User: The target is a DUF86 domain-containing protein from Eubacteriales.

Target sequence: MGTFGDALKKAGITGGDSRDYDRAKITAFTLEMKLYEMKDHIDSMKRIYRKYLNAEGTDRLDYRDSLANRFGYMVIAFQDIMESVMEAGGEIRKNEDISIRRAIGQFQSLFPEACENEEVDNAVTSMSDRNEIVHAYENYKGNMETVMENVENYAEGYDAVYDIIWEYCDRENLLKVT

Starting minibinder: MRRRRRRGGGDDDDDRYRRERFERFKEKFERLVKEFYEMGKITEEDAKEIEEALKNADDEDAFRLMKGIAKRLER

Here is the predicted structure of the unmutated complex.
């Protein structure tokens, strides 16, 4: 990768309407990347869970660990997406981090009718379990059991959460690149 | 007893759909890079280096590359 930063400086790009337009295009593309990440992690969790069920010995432990990592990555992607949605709505400042609990609350506030479906509501609220995994290092076995239960019980719910957010982002024109 | 059921058409269709989604996403990024070149925000050499790097990368590396470039452009 050449001197990308230098190329931008040499172009002599100055502020104004052109720069705001450019940022909007990048922001939309970045949001689409976060959505792809979330979906890819959900699909990977489902695939790895199937392998875990059929595995024995060390392979089974490896799949379990991989599944826990993918759950965490899915939650991070969800959190990042909700930050972008809130930033676009002016509810937080640019690059402001929000907690997983606030991200869940925002989802529930935006989609209250969707959360009347227990499958959707349980899936989105289970994402707070990532906080427990990160903060309770000595309880590794219990954390793994929690992740396994979440994937077993809520896999289709995670897909639904993704679909709801994707459709919202499309409907609100947050994914326009052009 | 062997499993007689092969993986259903759903898994194969999901894999094809995912690959098609990723390829379209990568095409969108390549158009964005070209547009930034046309606006003078990056050089032709940098645009070609980006495109060549994406061509040679597997999907995971390509995604990481696009993510890093998008972050730099956003600043």
């Amino acid at each position: 990768m050449g001197t990308f930063g230098d190329a931008l400086k040499k172009a002599g790009i100055t502020g104004g309407d052109s720069r705001d337009y450019d940022r909007a295009k990048i922001t939309a593309f970045t949001l689409e990347m976060k959505l792809y990440e979330m979906k890819d992690h959900i699909d990977s969790m489902k695939r790895i869970y199937r392998k875990y069920l059929n595995a024995e010995g060390t392979d089974r432990l490896d799949y379990r660990d991989s599944l826990a990592n993918r759950f965490g990555y899915m939650v991070i992607a969800f959190q990042d997406i909700m930050e972008s949605v809130m930033e676009a709505g002016g509810e937080i400042r640019k690059n402001e981090d929000i907690s997983i609990r606030r991200a869940i609350g925002q989802f529930q506030s935006l989609f209250p009718e969707a959360c009347e479906n227990e499958e959707v509501d349980n899936a989105v609220t289970s994402m707070s379990d990532r906080n427990e995994i990160v903060h309770a290092y000595e309880n590794y076995k219990g954390n793994m059991e929690t992740v396994m239960e979440n994937v077993e019980n809520y896999a289709e719910g995670y897909d639904a959460v993704y679909d709801i957010i994707w459709e919202y982002c499309d409907r609100e024109n947050l994914l326009k690149v052009t | 007893m062997r499993r007689r059921r092969r993986r259903g058409g759903g898994d194969d269709d999901d894999d094809r759909y995912r690959r098609e989604r990723f390829e379209r996403f990568k095409e969108k990024f390549e158009r964005l890079v070209k547009e930034f070149y046309e606006m003078g925000k990056i050089t032709e050499e940098d645009a070609k280096e980006i495109e060549e790097a994406l061509k040679n990368a597997d999907d995971e590396d390509a995604f990481r590359l696009m993510k890093g470039i998008a972050k730099r452009l956003e600043r």

Advisor: Every structure and binding effect discussed here is predicted rather than measured.

User: Judge the mutant with binder changes Glu49→Arg and Phe63→Tyr: does binding drop?

Advisor: Yes, predicted binding drops, so the starting sequence remains the working design. Binder position 49, in helix 2, has no stable target contact either way. In helix 3, Tyr63 lies against target Met33, Tyr36 and Glu37 as phenylalanine does, and adds a hydrogen bond to that glutamate. The binder shifts, but these contacts don't explain the loss.

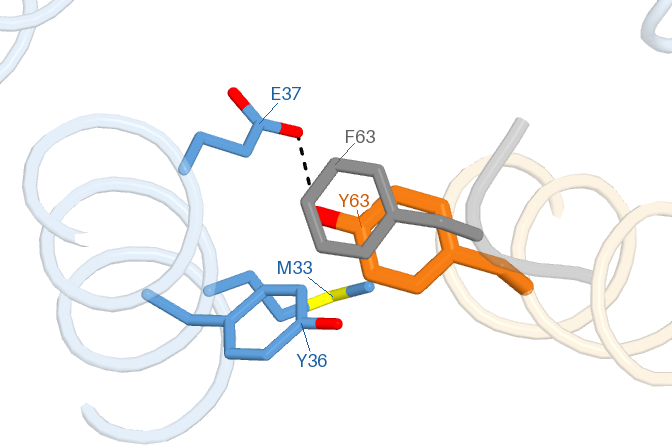
Phe63→Tyr, with the old side chain gray, the new one orange and target Met33, Tyr36 and Glu37 blue. In every panel, a dashed line is a polar contact in that particular model; the text goes by what most predictions agree on, which may be fewer bonds.

User: Is Phe25→Leu something I'd regret ordering, binding-wise?

Advisor: No, it improves predicted binding and joins the working design. In helix 1, leucine keeps the ring's contacts with target Phe29, Glu32 and Met33 and also reaches Tyr36. A smaller, branched hydrophobic side chain may fit this patch better. Binder Arg7, Arg18 and Arg21 also gain contacts.

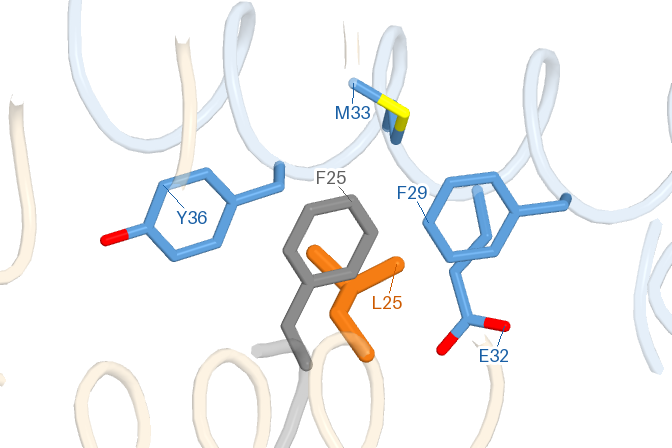
Phe25→Leu beside target Phe29, Glu32, Met33 and Tyr36.

User: Do Arg7→Lys and Lys41→Val make the binder stick better?

Advisor: Yes, modelled binding improves, and both loop changes are kept. Lys7 gives up a salt bridge to target Glu156, while Val41 trades one to target Asp22 for glancing contact with that residue and Ala11. Lost salt bridges don't explain a gain, though the binder's accompanying shift may contribute.

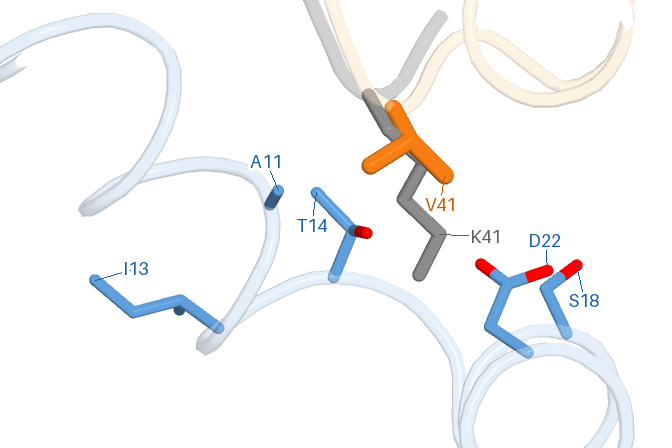
Lys41→Val near target Ala11, Ser18 and Asp22.

User: Judge Arg6→His with Glu74→Leu: does binding drop?

Advisor: No, it holds steady in the prediction, and neither is adopted. Binder loop position 6 has no lasting contact before or after. In helix 3, Leu74 keeps the contact with target Ile26 and the backbone hydrogen bond to target Arg23, which needs no particular binder side chain.

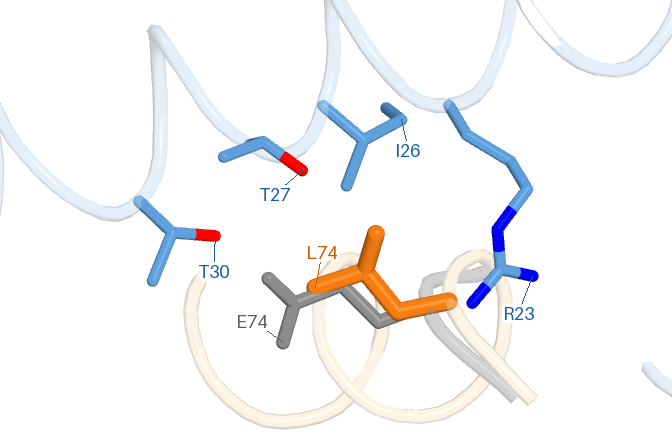
Glu74→Leu beside target Arg23, Ile26, Thr27 and Thr30.

User: Would I regret ordering Arg18→Ala with Leu25→His?

Advisor: Probably; predicted binding gets far worse, so the working design stands. Ala18 loses light contact with target Tyr36 and Asp40. His25 leaves target Phe29 and Met33, only grazing Glu32, Tyr36 and Trp166 as the binder moves. Polar histidine plausibly suits this hydrophobic patch poorly, though either change could contribute.

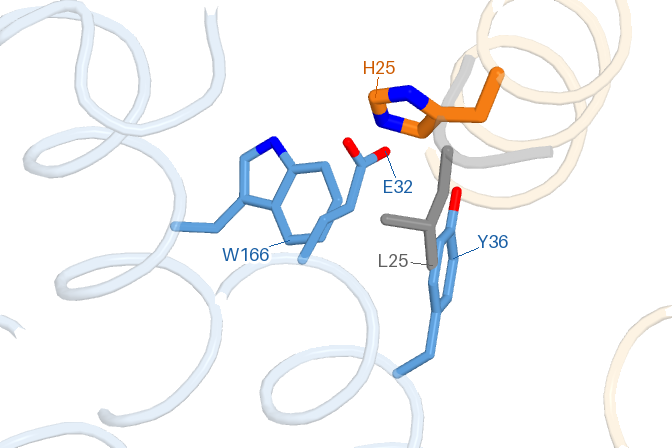
Leu25→His near target Glu32, Tyr36 and Trp166, with the old binder overlaid on the new pose.

User: Does Leu25→Phe with Glu35→Val improve binding?

Advisor: No, computed binding is much worse, and both are discarded. Phe25 loses leucine's contact with target Tyr36, consistent with the earlier preference for leucine. Further along helix 1, Val35 still touches target Lys25 but cannot form glutamate's salt bridge, which may add to the cost.

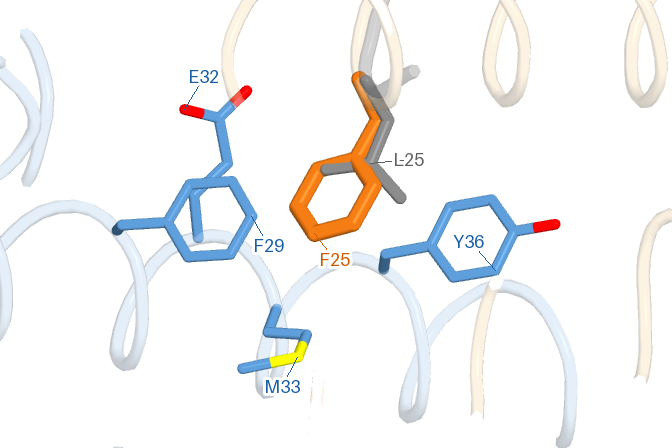
Leu25→Phe beside target Phe29, Glu32, Met33 and Tyr36.

User: Judge the Phe22→Ala mutant: does binding drop?

Advisor: Yes, predicted binding drops sharply, so Phe22 stays. Its ring in helix 1 rests on target Tyr36, a contact alanine loses. The binder shifts, and its Leu25 comes away from target Phe29 and Glu32. This suggests the ring helps seat the neighbouring stretch of helix.

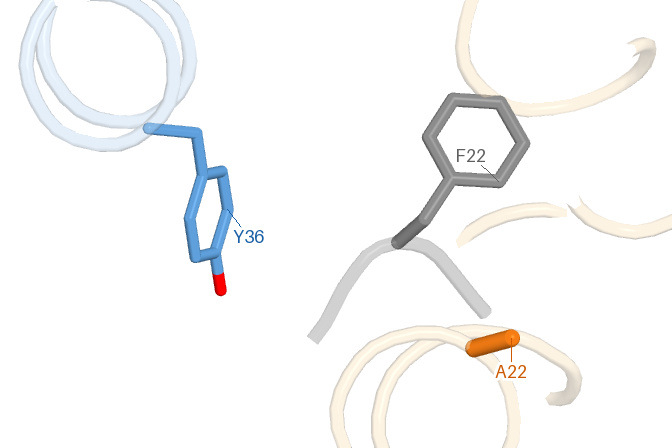
Phe22→Ala beside target Tyr36.

User: Is Lys28→Phe with Arg75→Ile an order I'd regret?

Advisor: Probably; binding is expected to be far worse, and neither is kept. Binder Lys28 lies along target Phe29 and Val177 while pairing its charge with Glu32. Phe28 loses that salt bridge and reaches target Met33 and Tyr36, with the binder docked differently. Terminal Ile75 exchanges a faint contact with target Arg23 for Ile26 and Thr30. The new hydrophobic contacts apparently cannot make up for the original arrangement.

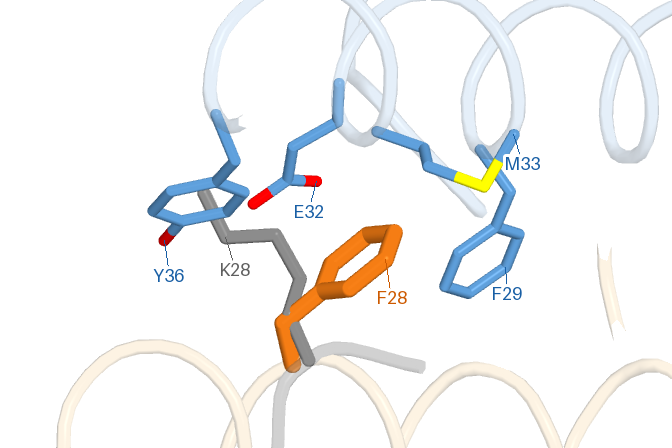
Lys28→Phe near target Phe29, Glu32, Met33 and Tyr36, with the old binder overlaid on the new pose.

User: Does Glu74→Leu alone make the binder stick better?

Advisor: No, predicted binding stays roughly where it is, and the working design is unchanged. Either residue touches target Ile26 and makes the backbone hydrogen bond to target Arg23, so charge seems to matter little here.

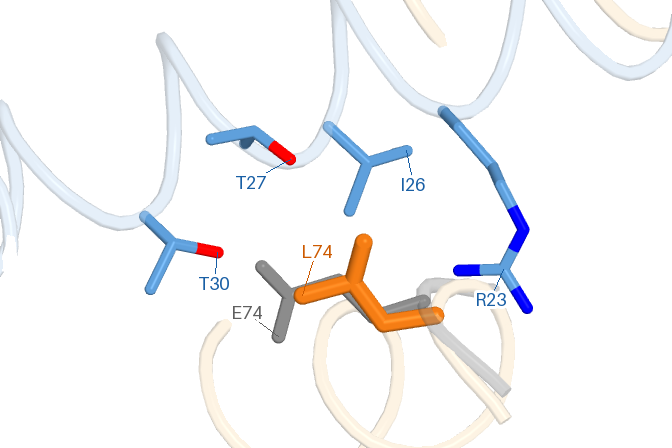
Glu74→Leu with target Arg23, Ile26, Thr27 and Thr30.

User: Judge Phe63→Leu: does binding drop?

Advisor: No, modelled binding holds steady, and the working design keeps Phe63. Leucine covers the same target residues, Met33, Tyr36 and Glu37, suggesting that a sizeable hydrophobic side chain is enough without an aromatic ring.

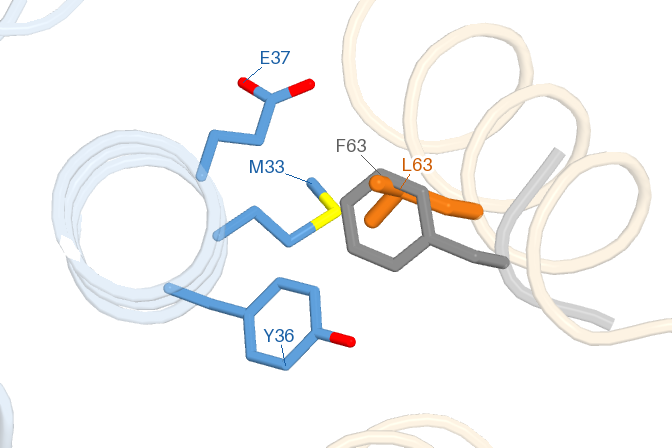
Phe63→Leu beside target Met33, Tyr36 and Glu37.

User: Would I regret combining Arg6→His, Arg72→Glu and Glu74→Leu?

Advisor: Not really; predicted binding is essentially unchanged, and the mutant is set aside. His6 finds no stable partner. Binder position 72, in helix 3, switches from target Leu8 to Gly5, while Leu74 keeps the existing contacts and also leans against target Arg23.

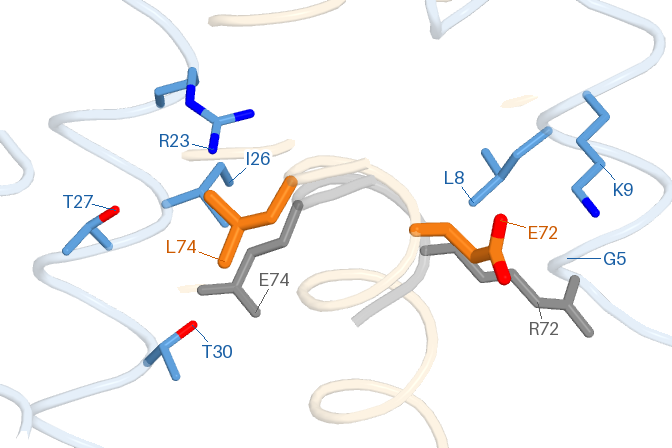
Glu74→Leu and Arg72→Glu near target Gly5, Leu8, Arg23 and Ile26.

User: Do Asp46→Asn and Arg72→Ser strengthen binding?

Advisor: No, computed binding stays about level, so neither carries forward. In helix 2, Asn46 turns a marginal contact with target Ala7 into fuller contact with Ala7 and Ala11. The shorter Ser72 leaves target Leu8 and only brushes Ile13 and Thr14. These effects may be small or may cancel.

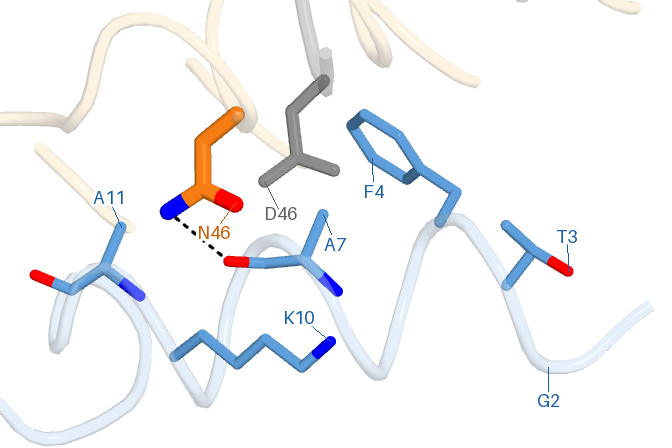
Asp46→Asn near target Phe4, Ala7, Lys10 and Ala11.

User: Judge Met39→Lys, Arg72→Glu and Glu74→Leu together: does binding drop?

Advisor: No, predicted binding climbs, and all three enter the working design. At the end of helix 1, methionine rests against target Tyr21 and Asp22, whereas lysine only skims them and Ser18. The binder shifts, its Glu72 leaves target Leu8 to graze Phe4, and its Leu74 again leans on target Arg23. The latter two changes are neutral alongside Arg6→His, which points toward binder Lys39, perhaps through attraction to target Asp22, but no mutant isolates it.

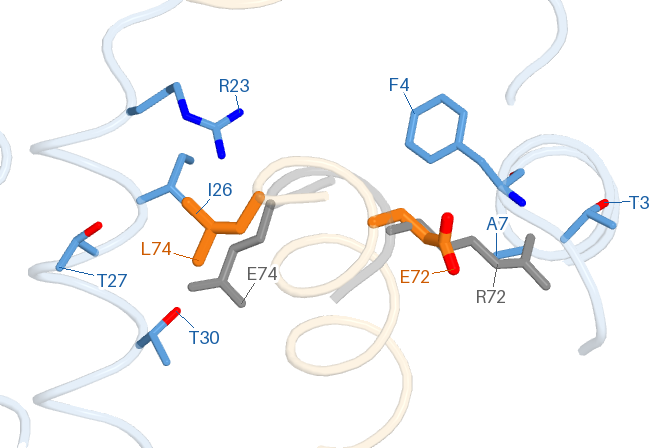
Glu74→Leu and Arg72→Glu near target Phe4, Arg23 and Ile26.

User: Would I regret ordering Tyr17→Leu with Asp46→Ala?

Advisor: Not really; expected binding is about the same, and the working design stands. In helix 1, Leu17 loses tyrosine's contacts with target Lys39 and Tyr162, including a hydrogen bond to the latter. Binder Ala46 now meets target Ala11, and binder Arg21 gains a salt bridge to target Asp43, possibly compensating.

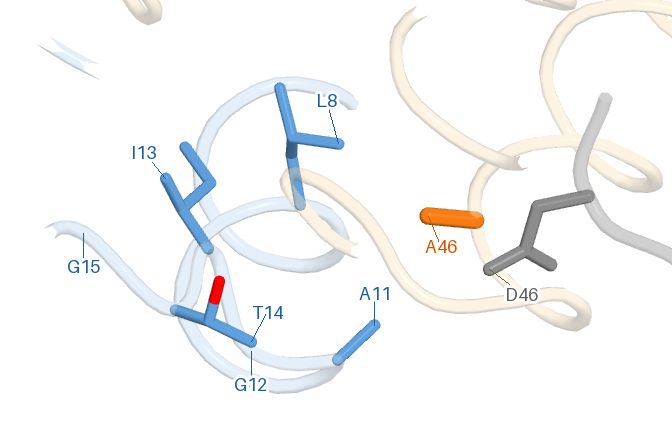
Asp46→Ala near target Leu8, Ala11 and Ile13.

User: Do Leu65→Ile and Ile69→Val make the binder stick better?

Advisor: Yes, predicted binding improves, and both are kept. Neither helix 3 position holds a target contact before or after, so direct contacts don't explain it. The helix may settle differently, since binder Ala70 gains contact with target Phe29 while binder Leu74 eases off target Arg23.

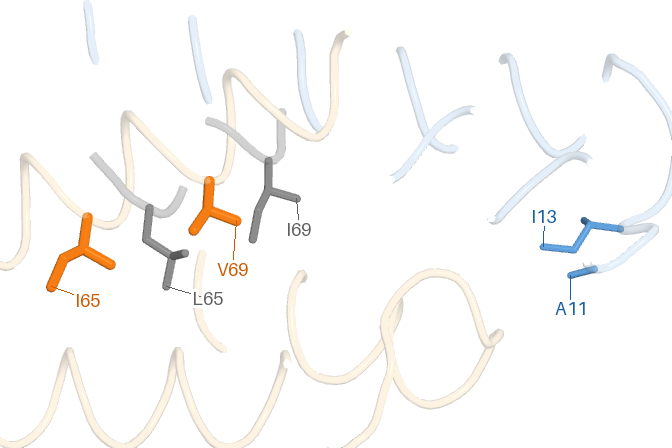
Ile69→Val and Leu65→Ile with target Ala11 and Ile13.

User: Judge Arg18→Asn: does binding drop?

Advisor: Yes, it drops in the prediction, so Arg18 stays. In the working design, this helix 1 arginine lies along target Tyr36 and Lys39 and forms salt bridges with Asp40 and Asp43. Asparagine offers only a hydrogen bond to target Asp43, and the binder shifts. Arginine's reach and charge probably outweigh any repulsion from nearby target Arg47.

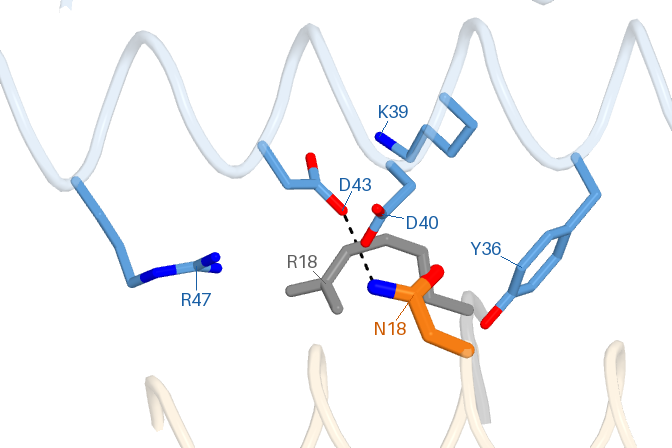
Arg18→Asn beside target Tyr36, Lys39, Asp40, Asp43 and Arg47.

User: Is Phe22→Asn with Lys28→Tyr something I'd regret ordering?

Advisor: Probably; modelled binding gets far worse, and neither is adopted. Asn22 loses the ring's contact with target Tyr36. Tyr28 still meets target Phe29 but gives up Val177, the salt bridge to Glu32 and a hydrogen bond to the backbone of Leu175. The binder also shifts. Both losses echo earlier mutants, though their shares can't be separated.

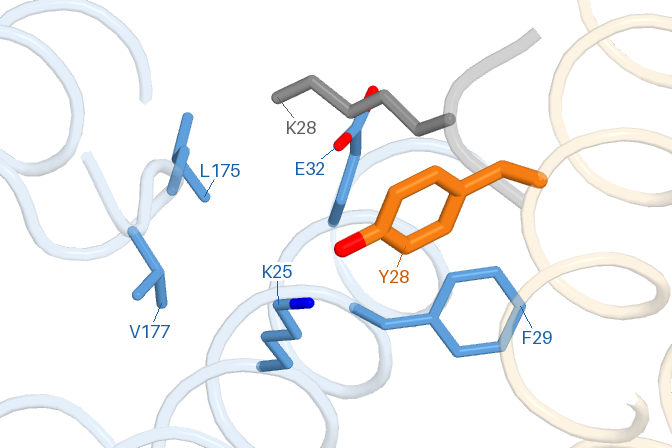
Lys28→Tyr near target Phe29, Glu32, Leu175 and Val177.

User: Does Leu25→Met with Phe63→His improve binding?

Advisor: No, predicted binding worsens, so the working design stands. Met25 reaches the same target residues as leucine, though its flexible chain may cost more to hold in place. His63 gains a hydrogen bond to target Glu37 but loses Met33. As with tyrosine, a polar group may suit this position poorly, but neither substitution appears alone.

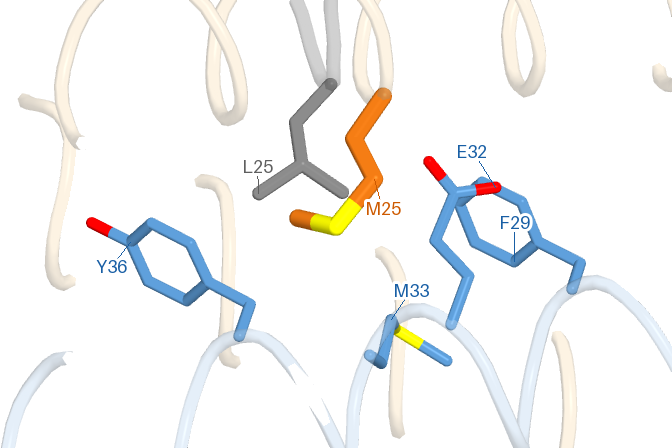
Leu25→Met beside target Phe29, Glu32, Met33 and Tyr36.

User: Which design is best overall?

Advisor: The working design, carrying Arg7→Lys, Phe25→Leu, Met39→Lys, Lys41→Val, Leu65→Ile, Ile69→Val, Arg72→Glu and Glu74→Leu. It is predicted to bind far better than the start, with a confidently modelled interface.

Final sequence: MRRRRRKGGGDDDDDRYRRERFERLKEKFERLVKEFYEKGVITEEDAKEIEEALKNADDEDAFRIMKGVAKELLR

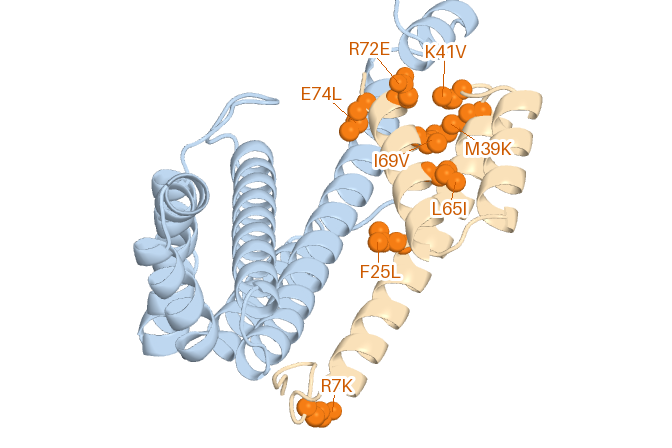
The final complex, with the target pale blue, the binder pale orange and side chains that differ from the start as orange spheres.

User: What does this target want from a binder?

Advisor: The predictions favor hydrophobic cover from binder helices 1 and 3 over target Ile26, Phe29, Met33 and Tyr36. On the binder, that means phenylalanine at 22, leucine at 25 and phenylalanine or leucine at 63. Binder Phe29, Leu32, Phe36, Met66, Ala70 and Leu73 complete this surface, though no mutant tests them.

Around that patch, they favor long, complementary charged side chains: binder Arg18 against target Asp40 and Asp43 and, on evidence from combined changes, binder Lys28, Glu35 and Lys39 against target Glu32, Lys25 and Asp22, respectively. Binder positions 46, 72 and 74 look tolerant, while Ile65 and Val69 are favored as a pair without direct target contact.

They argue against shrinking binder Phe22 or replacing Arg18 with a short, neutral residue. Less certainly, they also disfavor histidine at 25, polar rings at 63, aromatic residues at 28 and losing the charge at 35.